# A minibinder against a Variovorax phage tail protein

The target is a phage tail protein from Variovorax, or possibly one domain of it.

Target sequence: MAITLSLAGTKLDLPNDLIWTNELTWSPISQRAGYSIEGALIVDRFKRLSGRPITLVGNEKRSWTRRSVLQSLQAWAALENDPVFSLNLRGTVYQVIFDLGQEGTNAVVGEPVFPFDELQPEDPYCSVELRFLEY

Starting binder: GRREEARERLLDTFKIAYENEDPLAMFFEYIINYAEKEGDDDVRDFEELHDYVKKLRKEGVSAEEAVRRLEEEFPSQWEALVEVFAEEEERRR

Co-folded model of the target and the binder:
């Protein structure tokens, strides 16, 4: 099934076999627990309203992606108007932004398959990682 | 030499691509596109190599055995593919 990222009617086709590595590692509930001076458990909980991480990962042997697609994704991640994208992840649509991290780290990662000195738009890249946050 | 080094890089990449259908298709498409740009008459031969390799993969043949069979069964066509890659690698320096 297809994976696509869309902005304002423009659609980028992503490799269909990317793996969602953090699907089951996030909770909307934040919890803090401690003990009273008398030893009783005290728990504070609150619900996060957004910000679910969606990290899509390939490896050396899967999800080869053309350099031009990764360059387009990097350009989208650098847009100053803070756009929200539509990620269609195998039939489910999420509204997302790129996850640049606390220090603005790169949300689009990949390595060239062929180690050419001069890389071209059609060159395949592997070990792709795309990081998003549900908005 | 340089040709042999290019051959080894191509073989290493082929073995990685062989593991999954989509990288394997991109591997052959990539080399065929070079051949087409240069007007190379070998494009049909390369498509036949791809079809053969897809058959081997479906039969569960390992990447190493697939290389041995390509070199044994299609030596001229395989060497032509190596040459197309080596020429493009040199052009990219």

Every structure and outcome here comes from computational prediction, and none has been confirmed by experiment.

## Helix 2 and the target's aromatic loops

The first mutant carries P23S and Y34Q, and is predicted to bind about as strongly as the starting design. Both sites are on the binder's helix 2. Serine 23 keeps proline's contact with the target's W64 and adds a hydrogen bond to the backbone of target K61. The binder's N20 loses its own bond to that backbone, so this may be an even trade. Tyrosine 34 only grazes target F116 and D123, and glutamine only grazes E122. Neither substitution is kept.

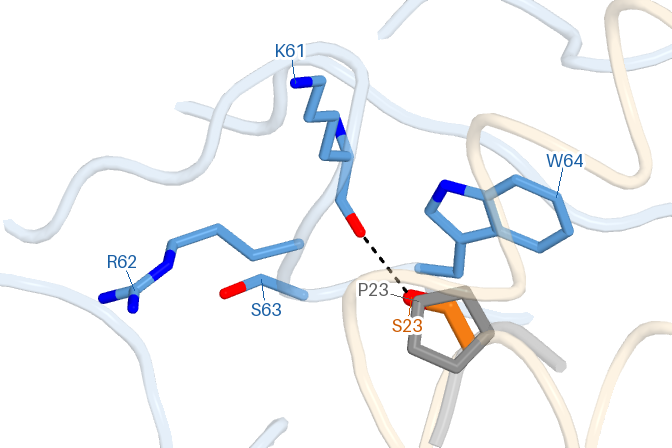
P23S beside target K61, R62, S63 and W64, with the old side chain in gray, the new one in orange and target residues in blue. Here and below, any dashes link polar atoms that lie close in one sampled model; the text follows the consensus of the predictions, so the two can differ.

The sequence containing M26L, Y30W and F85H is expected to bind more loosely than the starting design. The original residues all make nonpolar contacts with the target: M26 with W64 and P124, Y30 with F114, F116, D123 and P124, and F85, on helix 5, with F114 and F116. A polar histidine may suit those phenylalanines poorly, but the mutant cannot be placed reliably on the target and the cause stays open. It is set aside.

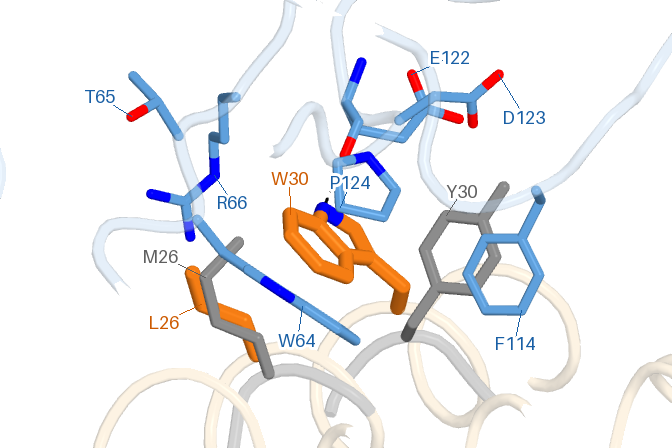
Y30W and M26L, with target W64, R66, F114, D123 and P124 among the residues drawn.

In the Y30W, Q77H mutant, predicted recognition of the target is greatly improved. Tryptophan keeps tyrosine's contacts with target F114, F116 and P124, reaches E122 and hydrogen-bonds to D123. The binder's Y34 also settles against E122 with a hydrogen bond. An indole offers a broad face and an NH donor, which suits a spot where aromatic and acidic residues meet. Position 77 makes no lasting contact as either residue, so W30 is the likelier cause, though it is not tested alone. Both substitutions carry forward.

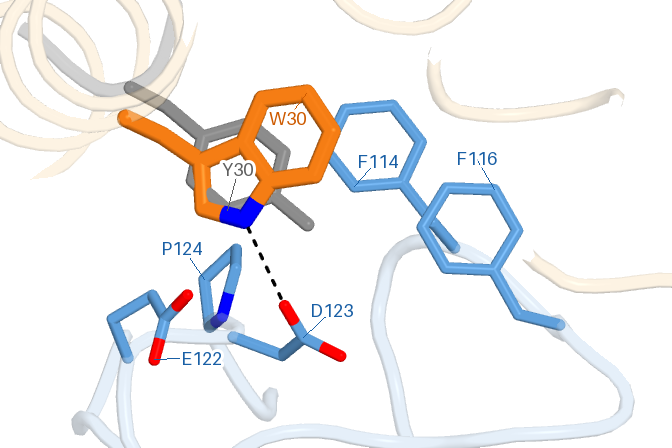
Y30W among target F114, F116, E122, D123 and P124.

Next come R9Q, Y34Q and A35G, giving a binder predicted to bind more strongly than the best design so far. On helix 1, Q9 meets the target's P115, where arginine had no steady contact. Q34 gives up tyrosine's hydrogen bond to target E122, while the binder's R92 regains a salt bridge to it that the starting design had. Position 35 stays out of contact. The credit cannot be divided, and all three are kept.

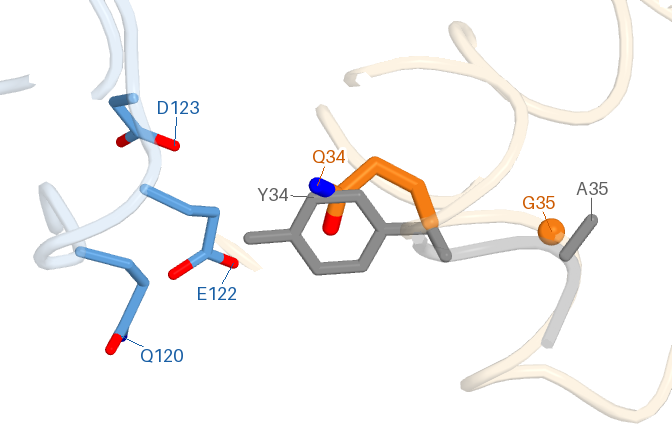
Y34Q and A35G near target Q120, E122 and D123.

## Helix 1 and the stretch from target E60 to W64

With T13W, N20Q and P23I, the sequence is modelled to bind more loosely than the best design so far. Threonine 13 touches only target F114, whereas tryptophan spreads over W64, V113, F114 and P115, and I23 adds R62 to proline's W64 contact. But Q20 loses the hydrogen bond to the K61 backbone, and the binder's I16, A17 and E19 let go of target E60, W64 and K61, respectively. The added bulk may displace helix 1, at a cost that new contacts elsewhere do not repay. The mutant is dropped.

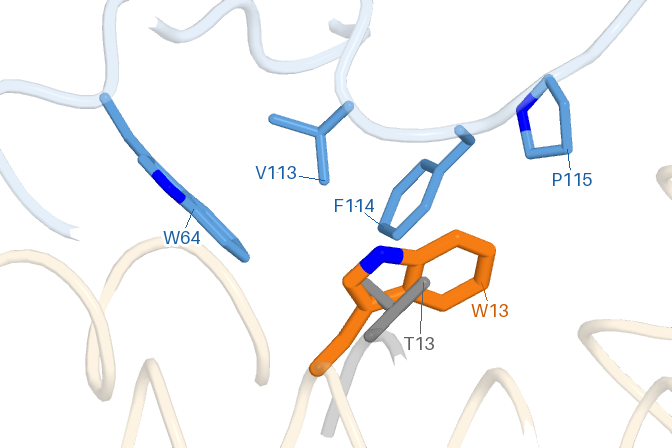
T13W against target W64, V113, F114 and P115.

For I16A, P23N and W30Y together, computed recognition is far poorer. A16 trades isoleucine's contact with target E60 for W64, and N23 hydrogen-bonds to the backbone at K61 and W64 as the binder's N20 loses its bond there. Returning to tyrosine at 30 forfeits the D123 hydrogen bond and the E122 and P124 contacts. Binder K37 also loses its salt bridge to E122, and F85 leaves F116. This fits a preference for tryptophan at 30, although shortening I16 may matter too. Nothing is kept.

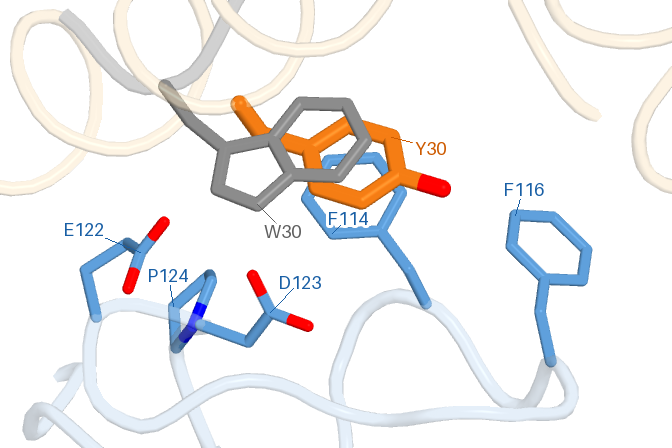
W30Y with target F114, F116, E122, D123 and P124.

## The binder's C-terminus and the acidic loop

The mutant with E19R, F85M and R92F is predicted to bind far more weakly than the best design so far. No dependable complex emerges, so only the old contacts can guide us. Binder R92 lies against target F116 and Q120, hydrogen-bonds to the E118 backbone and forms salt bridges with E122 and D123, which phenylalanine cannot do. M85 removes a ring from beside F114 and F116, and R19 brings positive charge to a position that touches target K61. Any of these could hurt, and all are discarded.

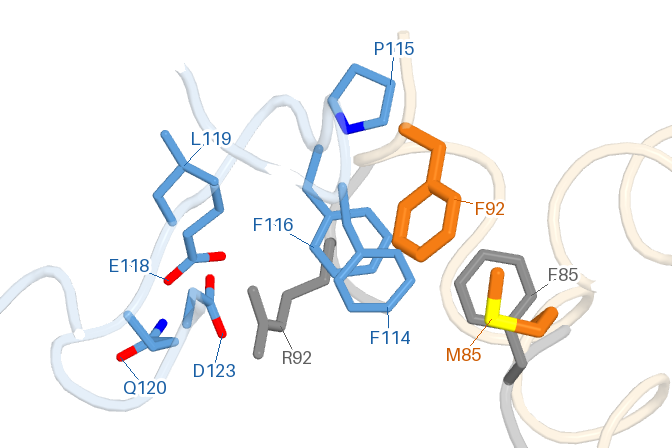
R92F and F85M, with the mutant laid onto the earlier design's pose, near target F114, F116, E118, Q120 and D123.

The sequence carrying Q9K, Q34R and R93M is expected to bind much more loosely. R34 forms salt bridges with target E122 and D123, where glutamine hardly made contact, but the binder's R92 loses its bridge to E122. The two arginines may compete for the same acids. K9 also loses glutamine's contact with target P115, while position 93 only brushes D117 either way. These shifts do not fully explain so large a drop, and the mutant is left behind.

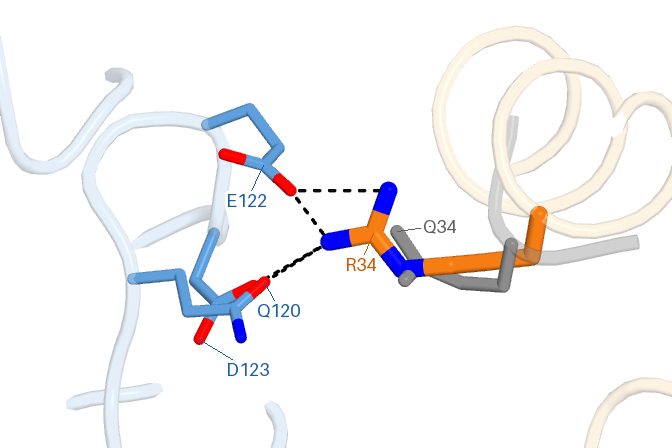
Q34R beside target Q120, E122 and D123.

In the I16D, E89W, R92L mutant, predicted recognition is poorer than in the best design so far. D16 puts a negative charge next to the target's E60, where isoleucine was neutral. W89 touches F116, as glutamate already did. L92 retains only F116 from arginine's network, and the binder's W30 loses E122, D123 and P124. Nonpolar contact with F116 seems a poor substitute for engaging the acidic loop, though the repulsion at 16 may share the blame. None carries forward.

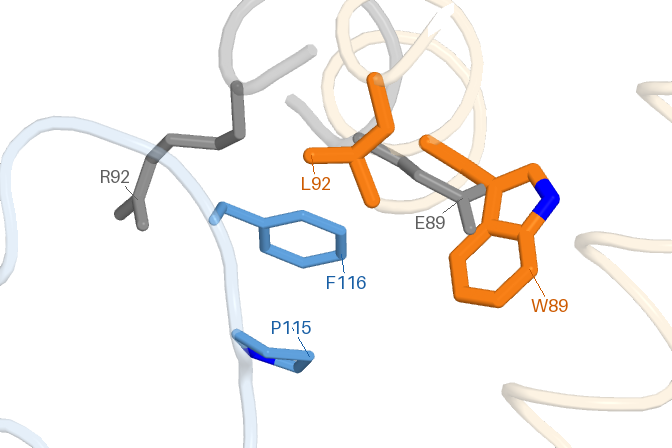
R92L and E89W near target P115 and F116, with the old binder laid onto the new pose.

Combining P23G with E89L gives a binder predicted to bind far more weakly, with no trustworthy placement on the target. Glycine removes the side chain that rests on target W64 and may loosen the start of helix 2. Leucine replaces a glutamate lying against F116. There are no new contacts from which to tell the effects apart, and the pair is dropped.

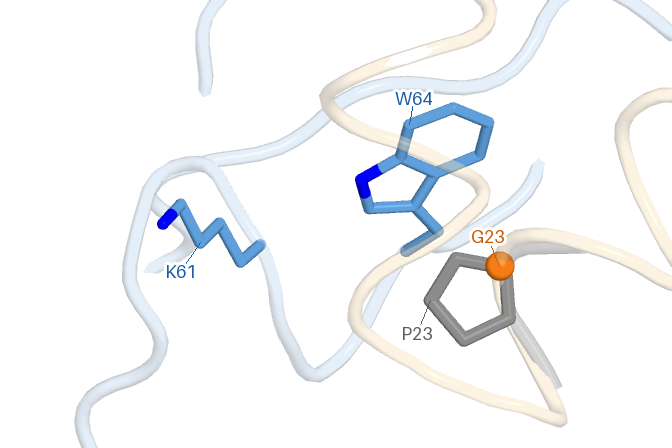
P23G next to target K61 and W64.

The sequence with N20E, N33D and R92N is also modelled to bind much more loosely, and its position on the target is uncertain. Binder N20 had hydrogen-bonded to the K61 backbone, and N33 had sat just within reach of target E122. Adding acids while removing R92 makes the binder more negative opposite an acidic loop, a plausible reason for the loss. The best design so far stands.

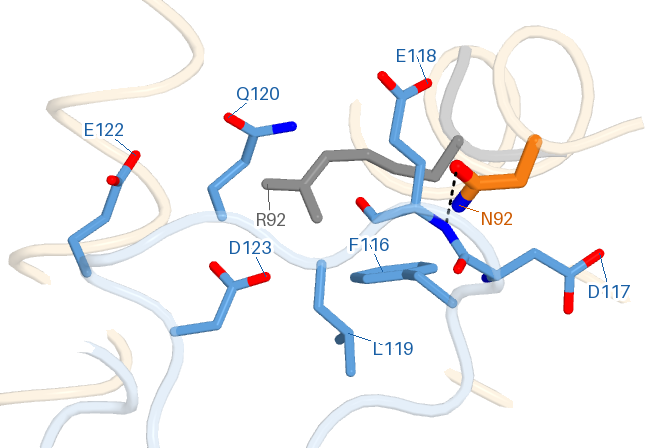
R92N with target F116, E118, Q120, E122 and D123.

## Side chains facing target F114, K61 and W64

With F27L, F85S and E89D, computed recognition is far poorer than in the best design so far. L27 still touches target F114 and D89 still touches F116, but S85 reaches neither of the rings that phenylalanine covered. All three side chains shrink, and lost nonpolar burial, most visibly at 85, is the likely cost. They are not retained.

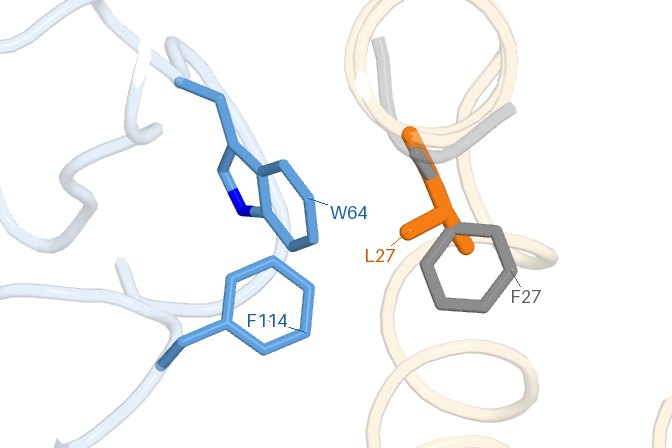
F27L beside target W64 and F114.

The mutant pairing I16A with E88L is predicted to bind far more weakly. Isoleucine lies against target E60 and K61, which alanine scarcely reaches. L88 gains only a glancing contact with F116, and the binder's Q34 hydrogen-bonds to E122 as R92 loses its bridge there. Lost packing at 16 is a reasonable suspect, though E88L cannot be excluded. Both are dropped.

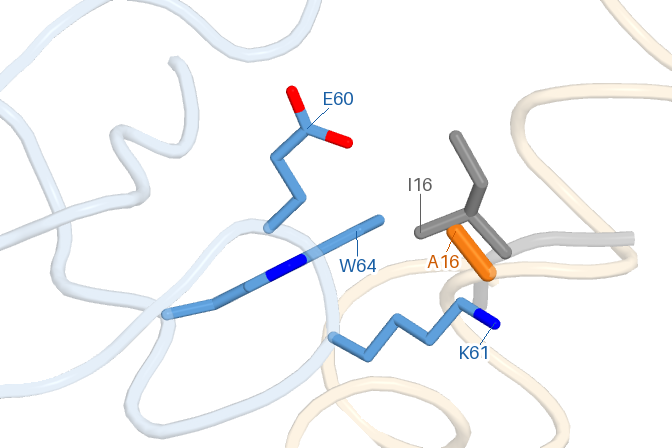
I16A facing target E60, K61 and W64.

The sequence containing A17M, M26F and Q34N is expected to bind much more loosely. Each new residue keeps its predecessor's target partners: W64 for M17; W64, T65, R66 and P124 for F26; and, faintly, E122 for N34. The losses lie nearby, where binder E19 leaves K61, N20 loses its hydrogen bond to that residue's backbone and W30 leaves F114. Larger side chains around W64 may wedge the surfaces apart. Nothing is kept.

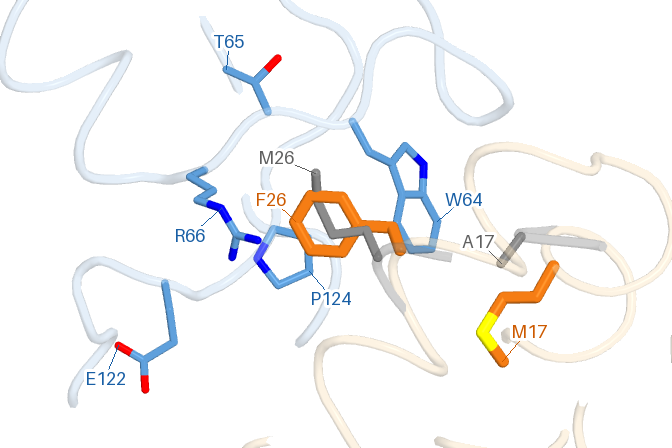
M26F and A17M with target W64, T65, R66, E122 and P124.

In the P23S, M26L, N33E mutant, predicted recognition is improved over the best design so far. S23 again takes over the K61 backbone hydrogen bond from binder N20 while staying against W64. L26 keeps methionine's contacts with W64, R66 and P124, giving up T65. E33 exchanges asparagine's marginal contact with target E122 for a salt bridge to R66, which binder E29 also engages. That bridge is an appealing explanation, but it is not isolated. All three carry forward.

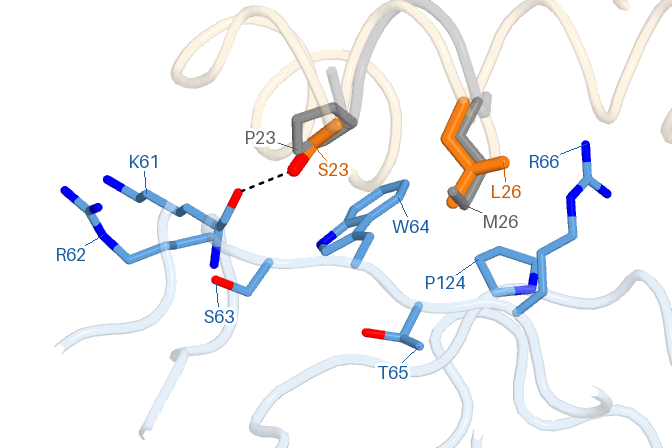
M26L and P23S near target K61, W64, T65, R66 and P124.

Introducing I16A, K37A and F85H gives a binder predicted to bind far more weakly than the best design so far. A16 only skims target E60, K61 and W64, A37 cannot make lysine's salt bridge to E122, and H85 keeps F114 but loses F116. Separate parts of the interface thin out together, so no single substitution can be blamed. The mutant is discarded.

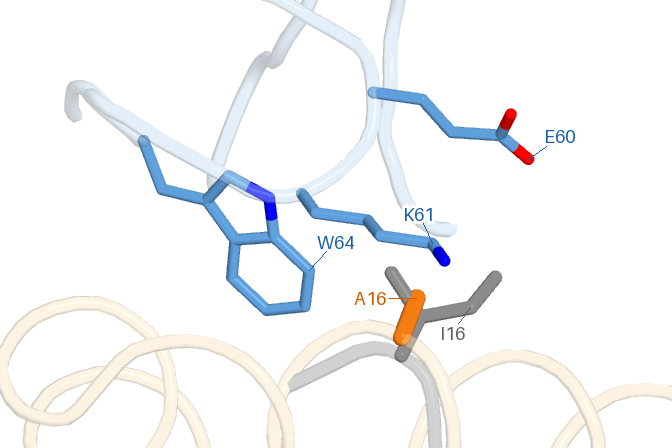
I16A alongside target E60, K61 and W64.

## What this target wants from a binder

The best design overall carries R9Q, P23S, M26L, Y30W, N33E, Y34Q, A35G and Q77H. It is predicted to bind far better than the starting design, with a confidently modelled interface.

Final binder: GRREEAREQLLDTFKIAYENEDSLALFFEWIIEQGEKEGDDDVRDFEELHDYVKKLRKEGVSAEEAVRRLEEEFPSHWEALVEVFAEEEERRR

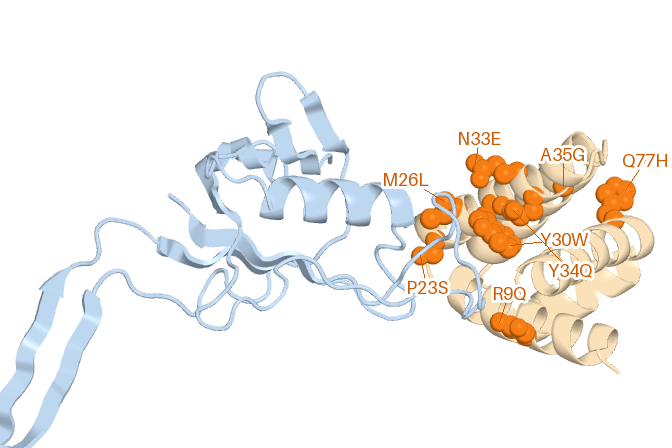
The whole final complex, with the target in pale blue, the binder in pale orange and side chains that differ from the start as orange spheres.

The predictions favor a nonpolar center over the target's W64, F114, F116 and P124. On the binder, that means tryptophan at 30, which also hydrogen-bonds to D123, phenylalanine at 27 and 85, and leucine or methionine at 26. Near target K61 and W64, they favor isoleucine at 16, compact residues at 13 and 17, and serine or proline at 23.

Around that center they favor matched charges: binder E29 and E33 opposite target R66, K37 opposite E122, and R92 opposite E122 and D123.

They disfavor mutants that replace I16, F85 or R92, add bulk around target W64, or put another arginine at binder position 34. Because substitutions always came in groups, these are patterns across mutants, and the share of any one residue remains an inference.